The target is a DUF3263 domain-containing protein from Ilumatobacteraceae.

Target sequence: MLSERHAAMLDFERSWWSNEEPRDQVVRARFQCSPEEYHAELAAVLADPDALGHDPLVVRRLKRLRLRARKLRIDRDATAGSGDTGPA

Starting binder: SIDLESMSEDEIIDEAVEGMEEFVLIAKAAGTPSSYISSQASLFKKGLKKKDFKAVFKLLDFLLSQ

Predicted starting complex, target first:
Amino acid sequence: MLSERHAAMLDFERSWWSNEEPRDQVVRARFQCSPEEYHAELAAVLADPDALGHDPLVVRRLKRLRLRARKLRIDRDATAGSGDTGPA
Amino acid sequence: SIDLESMSEDEIIDEAVEGMEEFVLIAKAAGTPSSYISSQASLFKKGLKKKDFKAVFKLLDFLLSQ
């Protein structure tokens, strides 16, 4: 069962771009943790099968973003000394 | 290529947010100053609040074409 805290985290992720609240300020005040701690806890929320049932749009979007971030980091590390990996 | 007429408002917002999140990710990796990223995020949020999706996607197209 998704906790009230984890549900509130998904609700925040759904609405925060529609509001003018600074993200890091809200994370510290509302969730009482650092942005880094929030990021790690959000990963646990996304792994909870009840999260998908709570908000499938947000959950799927956040999973895509994290995959994109991992791929970008891997690509950057792989090209750090090279500079050309594109096909012609 | 986004067909806004076939999408719910929640789906339109989700697509826009995904584009903005992608911009932020790429920009941080490229060393773009955080002040520039924040100012673009502010314009994006204002467009979303007004539900001016045409302006929002025009902004995203500009940001992601750099």

All structures and binding effects described here are computed, and none has been measured.

Problem: The first variant gives the binder tryptophan in place of Glu18 and threonine in place of Glu21. Glu18 lies against target Arg61 and forms a salt bridge with Arg64. Glu21 pairs with target Arg61 and touches Trp17 and Leu65, but sits near the like-charged Glu13. What happens?

Solution: Predicted affinity is lower, so the starting design remains the baseline. No reliable bound structure emerges; losing two salt bridges may be the cause.

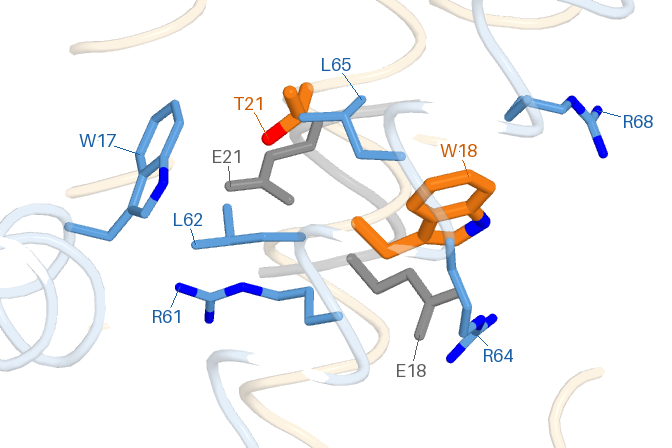
Tryptophan in place of Glu18 and threonine in place of Glu21 near target Arg61 and Arg64, with old side chains gray, new ones orange and target residues blue. Only one of the repeated predictions is pictured each time, with dashes for its possible hydrogen bonds; a bond that most other predictions lack is treated as absent in the text.

Problem: Take tryptophan in place of Glu18 again, now with tryptophan in place of Lys45. This lysine, on the binder's second helix, rests against target Trp16 and Trp17 and hydrogen-bonds to the backbone of target Glu21. How does the pair fare?

Solution: Predicted affinity is far lower, and the binder's placement is uncertain. A rigid indole probably cannot copy lysine, whose slender chain passes the rings and delivers an amine to the loop.

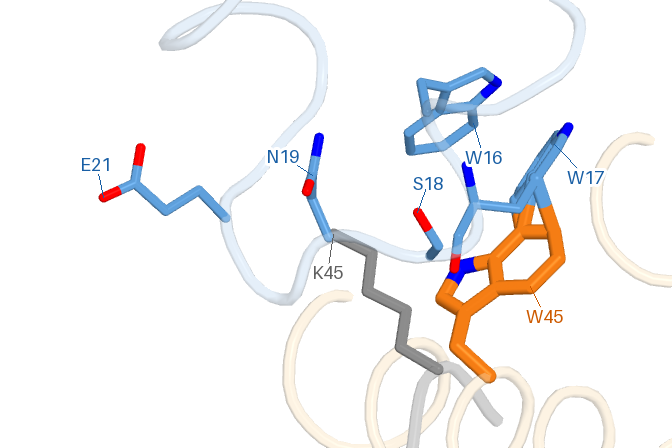
Tryptophan in place of Lys45, beside target Trp16, Trp17 and Glu21.

Problem: On the binder's first helix, Leu25 contacts target Arg68, Ala69 and Leu72. What follows from tyrosine in place of Leu25, with valine in place of the salt-bridging Glu21?

Solution: The variant has lower predicted affinity and no dependable binding geometry. Tyrosine may crowd the target helix, and valine cannot pair with target Arg61.

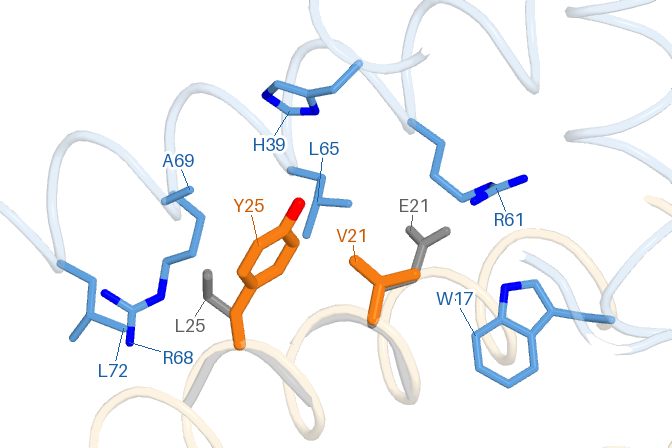
Tyrosine in place of Leu25 and valine in place of Glu21, overlaid on the baseline pose near target Arg61, Arg68 and Leu72.

Problem: Binder Asp14 forms a salt bridge with target Arg61, and binder Phe44 touches target Trp17. What about tyrosine in place of Asp14 and valine in place of Phe44?

Solution: Predicted affinity comes out lower. The new contacts are unresolved, so added bulk at 14 and lost aromatic packing at 44 are both possible causes.

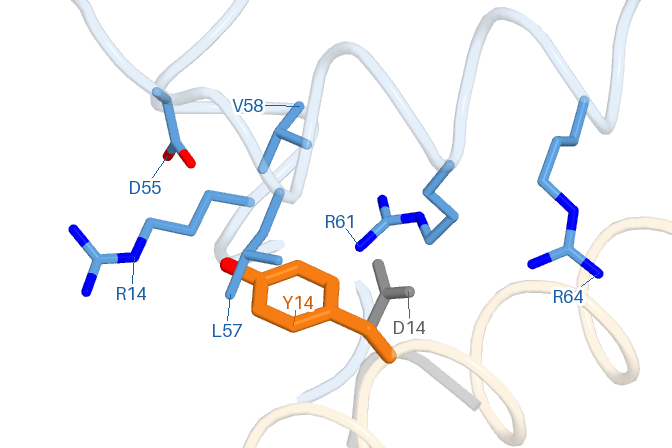
Tyrosine in place of Asp14, near target Leu57 and Arg61.

Problem: Binder Val17 sits against target Trp17 and Arg61, as does binder Glu21. Can they trade side chains, with glutamate in place of Val17 and valine in place of Glu21?

Solution: The trade lowers predicted affinity and leaves the docking unclear. Net charge is unchanged, which suggests that the location of the acid matters.

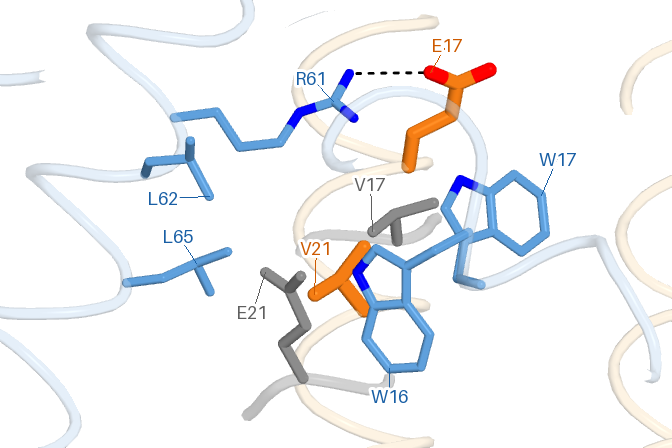
Glutamate in place of Val17 and valine in place of Glu21, with target Trp17 and Arg61.

Problem: Valine in place of Glu21 returns, now with phenylalanine in place of Leu48, another binder neighbor of target Trp17. Which way does the prediction move?

Solution: It moves toward lower affinity, without a trustworthy complex. Every variant so far lacking binder Glu21 has lost ground, hinting that its salt bridge matters, though none isolates it.

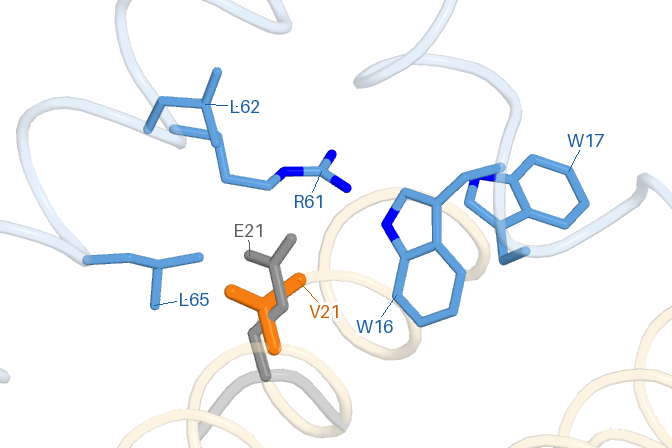
Valine in place of Glu21, near target Trp17, Arg61 and Leu65.

Problem: Binder Asp10 and Glu22 form salt bridges with target Arg14 and Arg68, respectively. What comes of valine in place of Asp10 and threonine in place of Glu22?

Solution: Predicted affinity is far higher, and this variant becomes the baseline. Val10 only grazes target Arg14 and Leu57, Thr22 lies against target Arg68, and binder Glu11 loses its packing with target Leu57. Exposed salt bridges may be worth little here, but the contacts do not explain so large a gain.

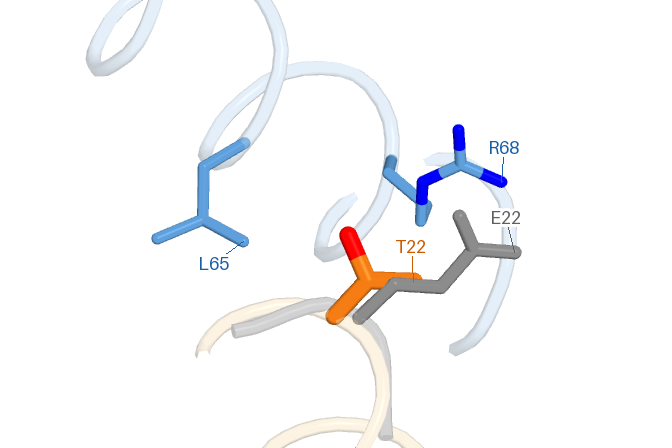
Threonine in place of Glu22, beside target Leu65 and Arg68.

Problem: Binder Asp14 now touches target Leu57 and, like binder Glu21, still pairs with target Arg61. What do glutamine in place of Asp14 and proline in place of Glu21 do?

Solution: They give far lower predicted affinity and no settled pose. Both charges vanish, and proline, lacking a backbone amide hydrogen, probably disturbs the helix.

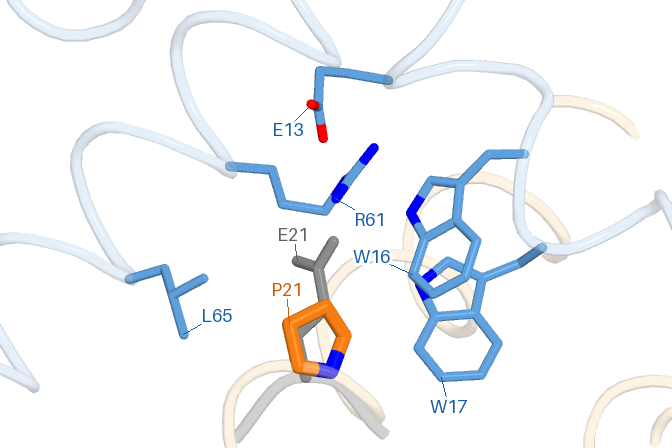
Proline in place of Glu21, overlaid on the baseline pose near target Trp17 and Arg61.

Problem: Binder Lys28 has no lasting target contact, while Leu48 touches target Trp17. How do glycine in place of Lys28 and methionine in place of Leu48 compare?

Solution: Predicted affinity is far higher, and both mutations join the baseline. Gly28 makes no consistent contact, and Met48 still meets target Trp17. That ring gains binder Ile13 as a neighbor and loses binder Met20, Glu21 and Ala41. Target Trp16 gains packing from binder Val17 and a hydrogen bond with binder Glu21. Flexible methionine may let the helices resettle around the rings, although either mutation could be responsible.

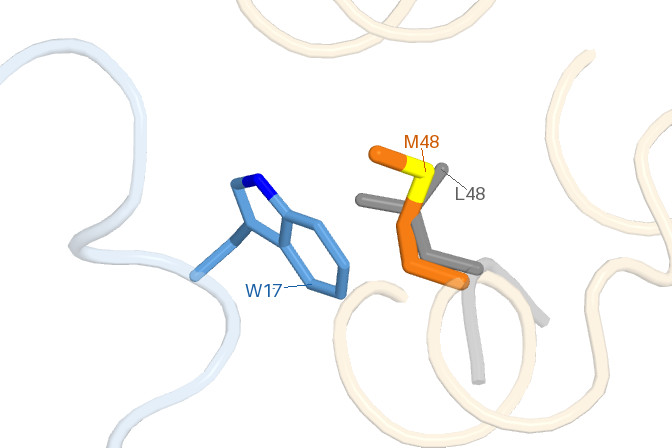
Methionine in place of Leu48, beside target Trp17.

Problem: Binder Glu21 bonds to target Trp16 and Arg61 but remains near target Glu13. Binder Lys49 rests on target Trp17 and Ser18. What about lysine in place of Glu21 and tyrosine in place of Lys49?

Solution: The result is far lower predicted affinity, with no clear placement. Repulsion from target Arg61 may outweigh any attraction to Glu13, and the tyrosine could also interfere.

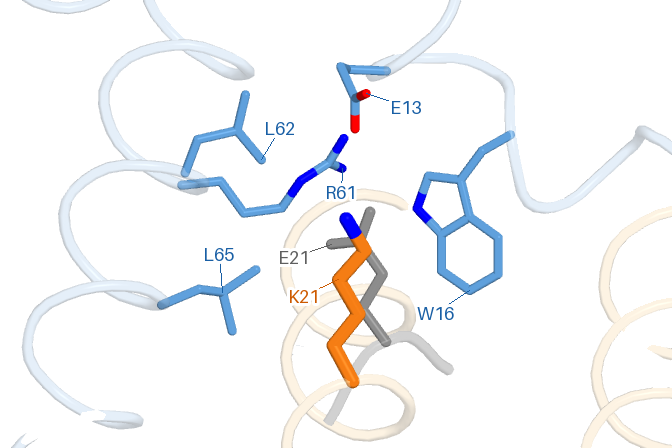
Lysine in place of Glu21, among target Glu13, Trp16 and Arg61.

Problem: Binder Asp14 contacts target Leu57 and Arg61, and binder Val17 nestles among target Trp16, Trp17 and Arg61. What happens with threonine in place of Asp14 and glutamine in place of Val17?

Solution: Predicted affinity drops sharply. The geometry is uncertain, but a longer, polar side chain plausibly fits poorly where valine met the rings.

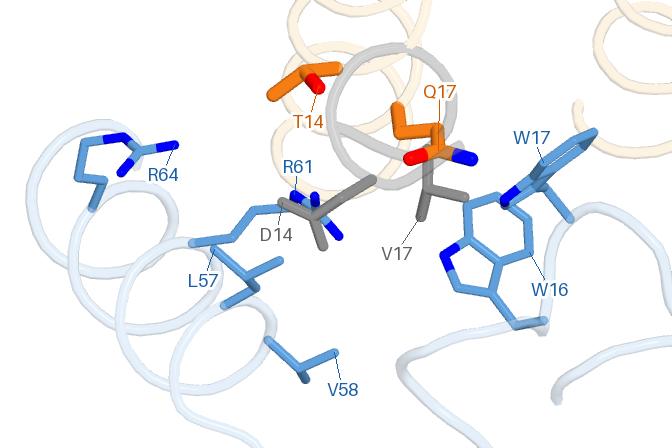
Threonine in place of Asp14 and glutamine in place of Val17, near target Trp17, Leu57 and Arg61.

Problem: Consider asparagine in place of Asp14, the partner of target Arg61, with isoleucine in place of Val24, which has no regular target contact. What changes?

Solution: Predicted affinity is about the same, and the baseline stays. Asn14 touches target Leu57 and hydrogen-bonds to its backbone and to target Arg61, while Ile24 just brushes target Trp16. Hydrogen bonds from a similarly sized amide apparently can stand in for the salt bridge.

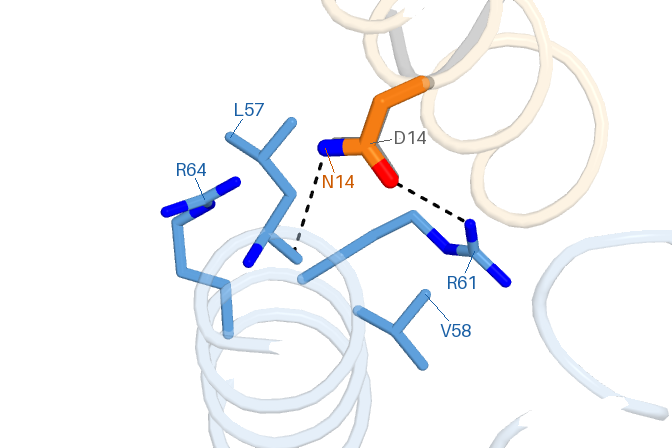
Asparagine in place of Asp14, with target Leu57 and Arg61.

Problem: Binder Glu18 touches target Arg61 and pairs with Arg64, and the backbone of binder Ala29 hydrogen-bonds to target Arg76. How do leucine in place of Glu18 and arginine in place of Ala29 fare?

Solution: Predicted affinity is lower. Leu18 spreads across target Arg61, Arg64, Leu65 and Arg68, and new salt bridges appear elsewhere. However, Arg29, while touching target Leu72, brings positive charge near Arg76, and binder Lys45 loses its bond to the backbone of target Glu21. Those costs may outweigh the added packing.

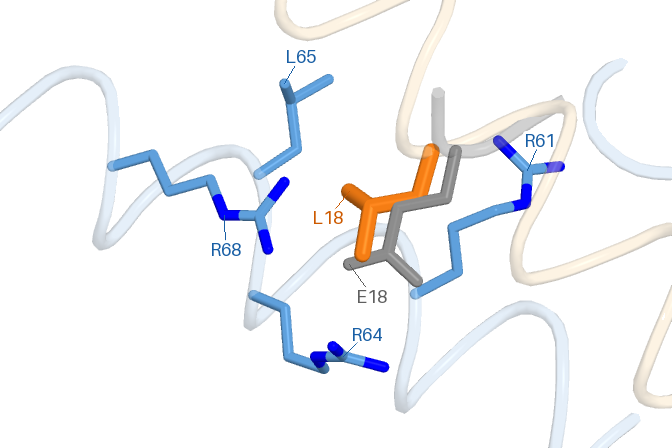
Leucine in place of Glu18, near target Arg61, Arg64, Leu65 and Arg68.

Problem: Binder Glu11 only skims target Leu57. Binder Lys45 lies along target Trp16 and Trp17 and bonds to the backbone of target Asn19 and Glu21. What follows from asparagine in place of Glu11 and phenylalanine in place of Lys45?

Solution: Far lower predicted affinity follows, without a credible bound structure. As with the earlier tryptophan at 45, losing the amine that holds the target loop is a likely cause.

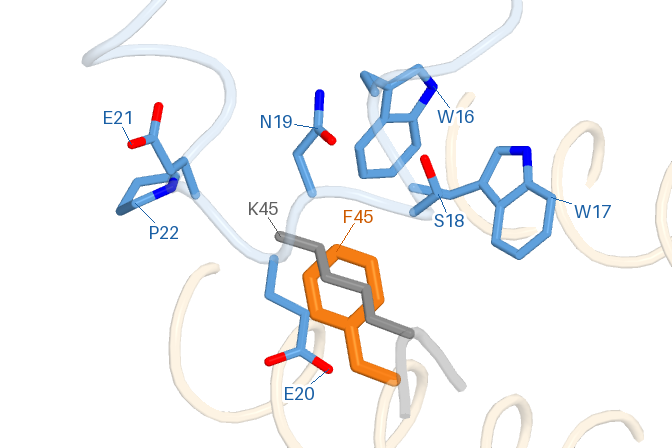
Phenylalanine in place of Lys45, beside target Trp16, Trp17, Asn19 and Glu21.

Problem: Binder Asp14 and Glu18 pair with target Arg61 and Arg64, respectively. What about glycine in place of Asp14 and arginine in place of Glu18?

Solution: Predicted affinity is much lower, and the contacts cannot be assigned. Arginine probably repels the target's arginines, while glycine may loosen the helix.

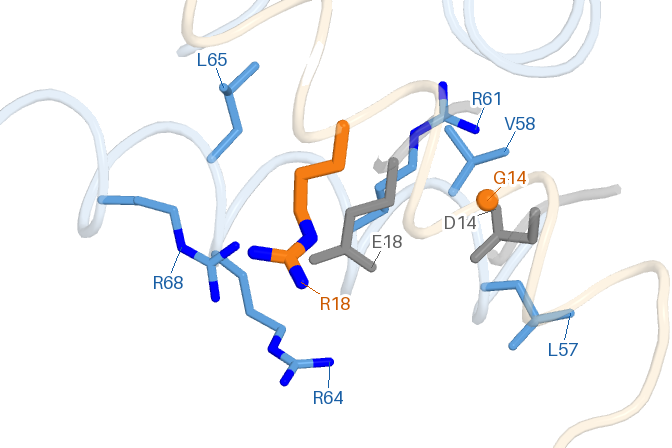
Glycine in place of Asp14 and arginine in place of Glu18, near target Arg61 and Arg64.

Problem: Binder Val17 touches target Trp16, Trp17 and Arg61, and binder Thr22 meets target Arg68. What comes of alanine in place of Val17 and isoleucine in place of Thr22?

Solution: The pair lowers predicted affinity. Ile22 still meets target Arg68, and Ala17 keeps target Trp17 and Arg61 but misses Trp16. Binder Glu21 shifts its hydrogen bond from target Trp16 to Trp17, where binder Met20 replaces Ile13 as a contact. A looser hold on Trp16 may explain the decline.

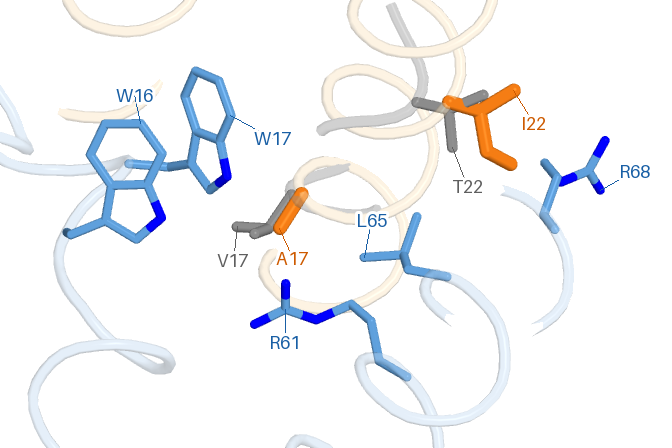
Alanine in place of Val17 and isoleucine in place of Thr22, with target Trp16, Trp17 and Arg68.

The best design overall carries valine in place of Asp10, threonine in place of Glu22, glycine in place of Lys28 and methionine in place of Leu48. Its predicted affinity is far higher than the starting binder's, and its interface is modelled with confidence.

Final binder: SIDLESMSEVEIIDEAVEGMETFVLIAGAAGTPSSYISSQASLFKKGMKKKDFKAVFKLLDFLLSQ

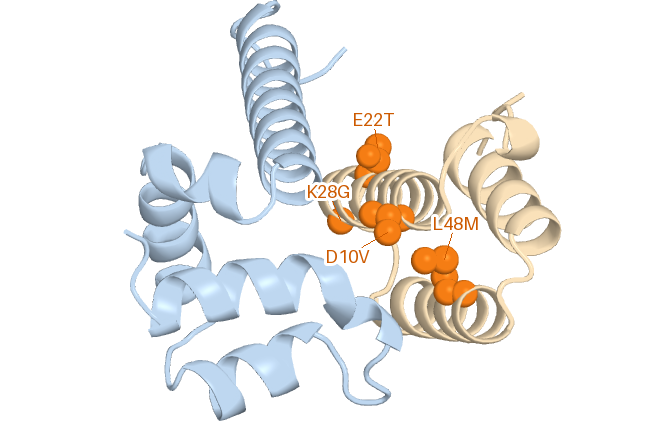
The final complex, with the target pale blue, the binder pale orange and side chains that differ from the start as orange spheres.

What does this target want? Around its Trp16 and Trp17, the predictions favor nonpolar packing from binder Ile13, Val17 and Met48, joined by the long chains of Lys45 and Lys49, with Lys45 also bonding to the target loop. Facing target Arg61 and Arg64, they favor glutamates at binder positions 21 and 18, and aspartate or asparagine at 14. Farther along, binder Thr22 meets target Arg68, binder Leu25 covers the patch from target Leu65 to Leu72, and the backbone of binder Ala29 holds target Arg76. Acids at binder positions 10 and 22 appear dispensable.

Because the mutations come in pairs, each single-position preference is an inference. With that caution, the predictions favor a binder that avoids positive charge at 18, 21 and 29, aromatic rings at 45, polar or undersized side chains at 17, and proline within the first helix.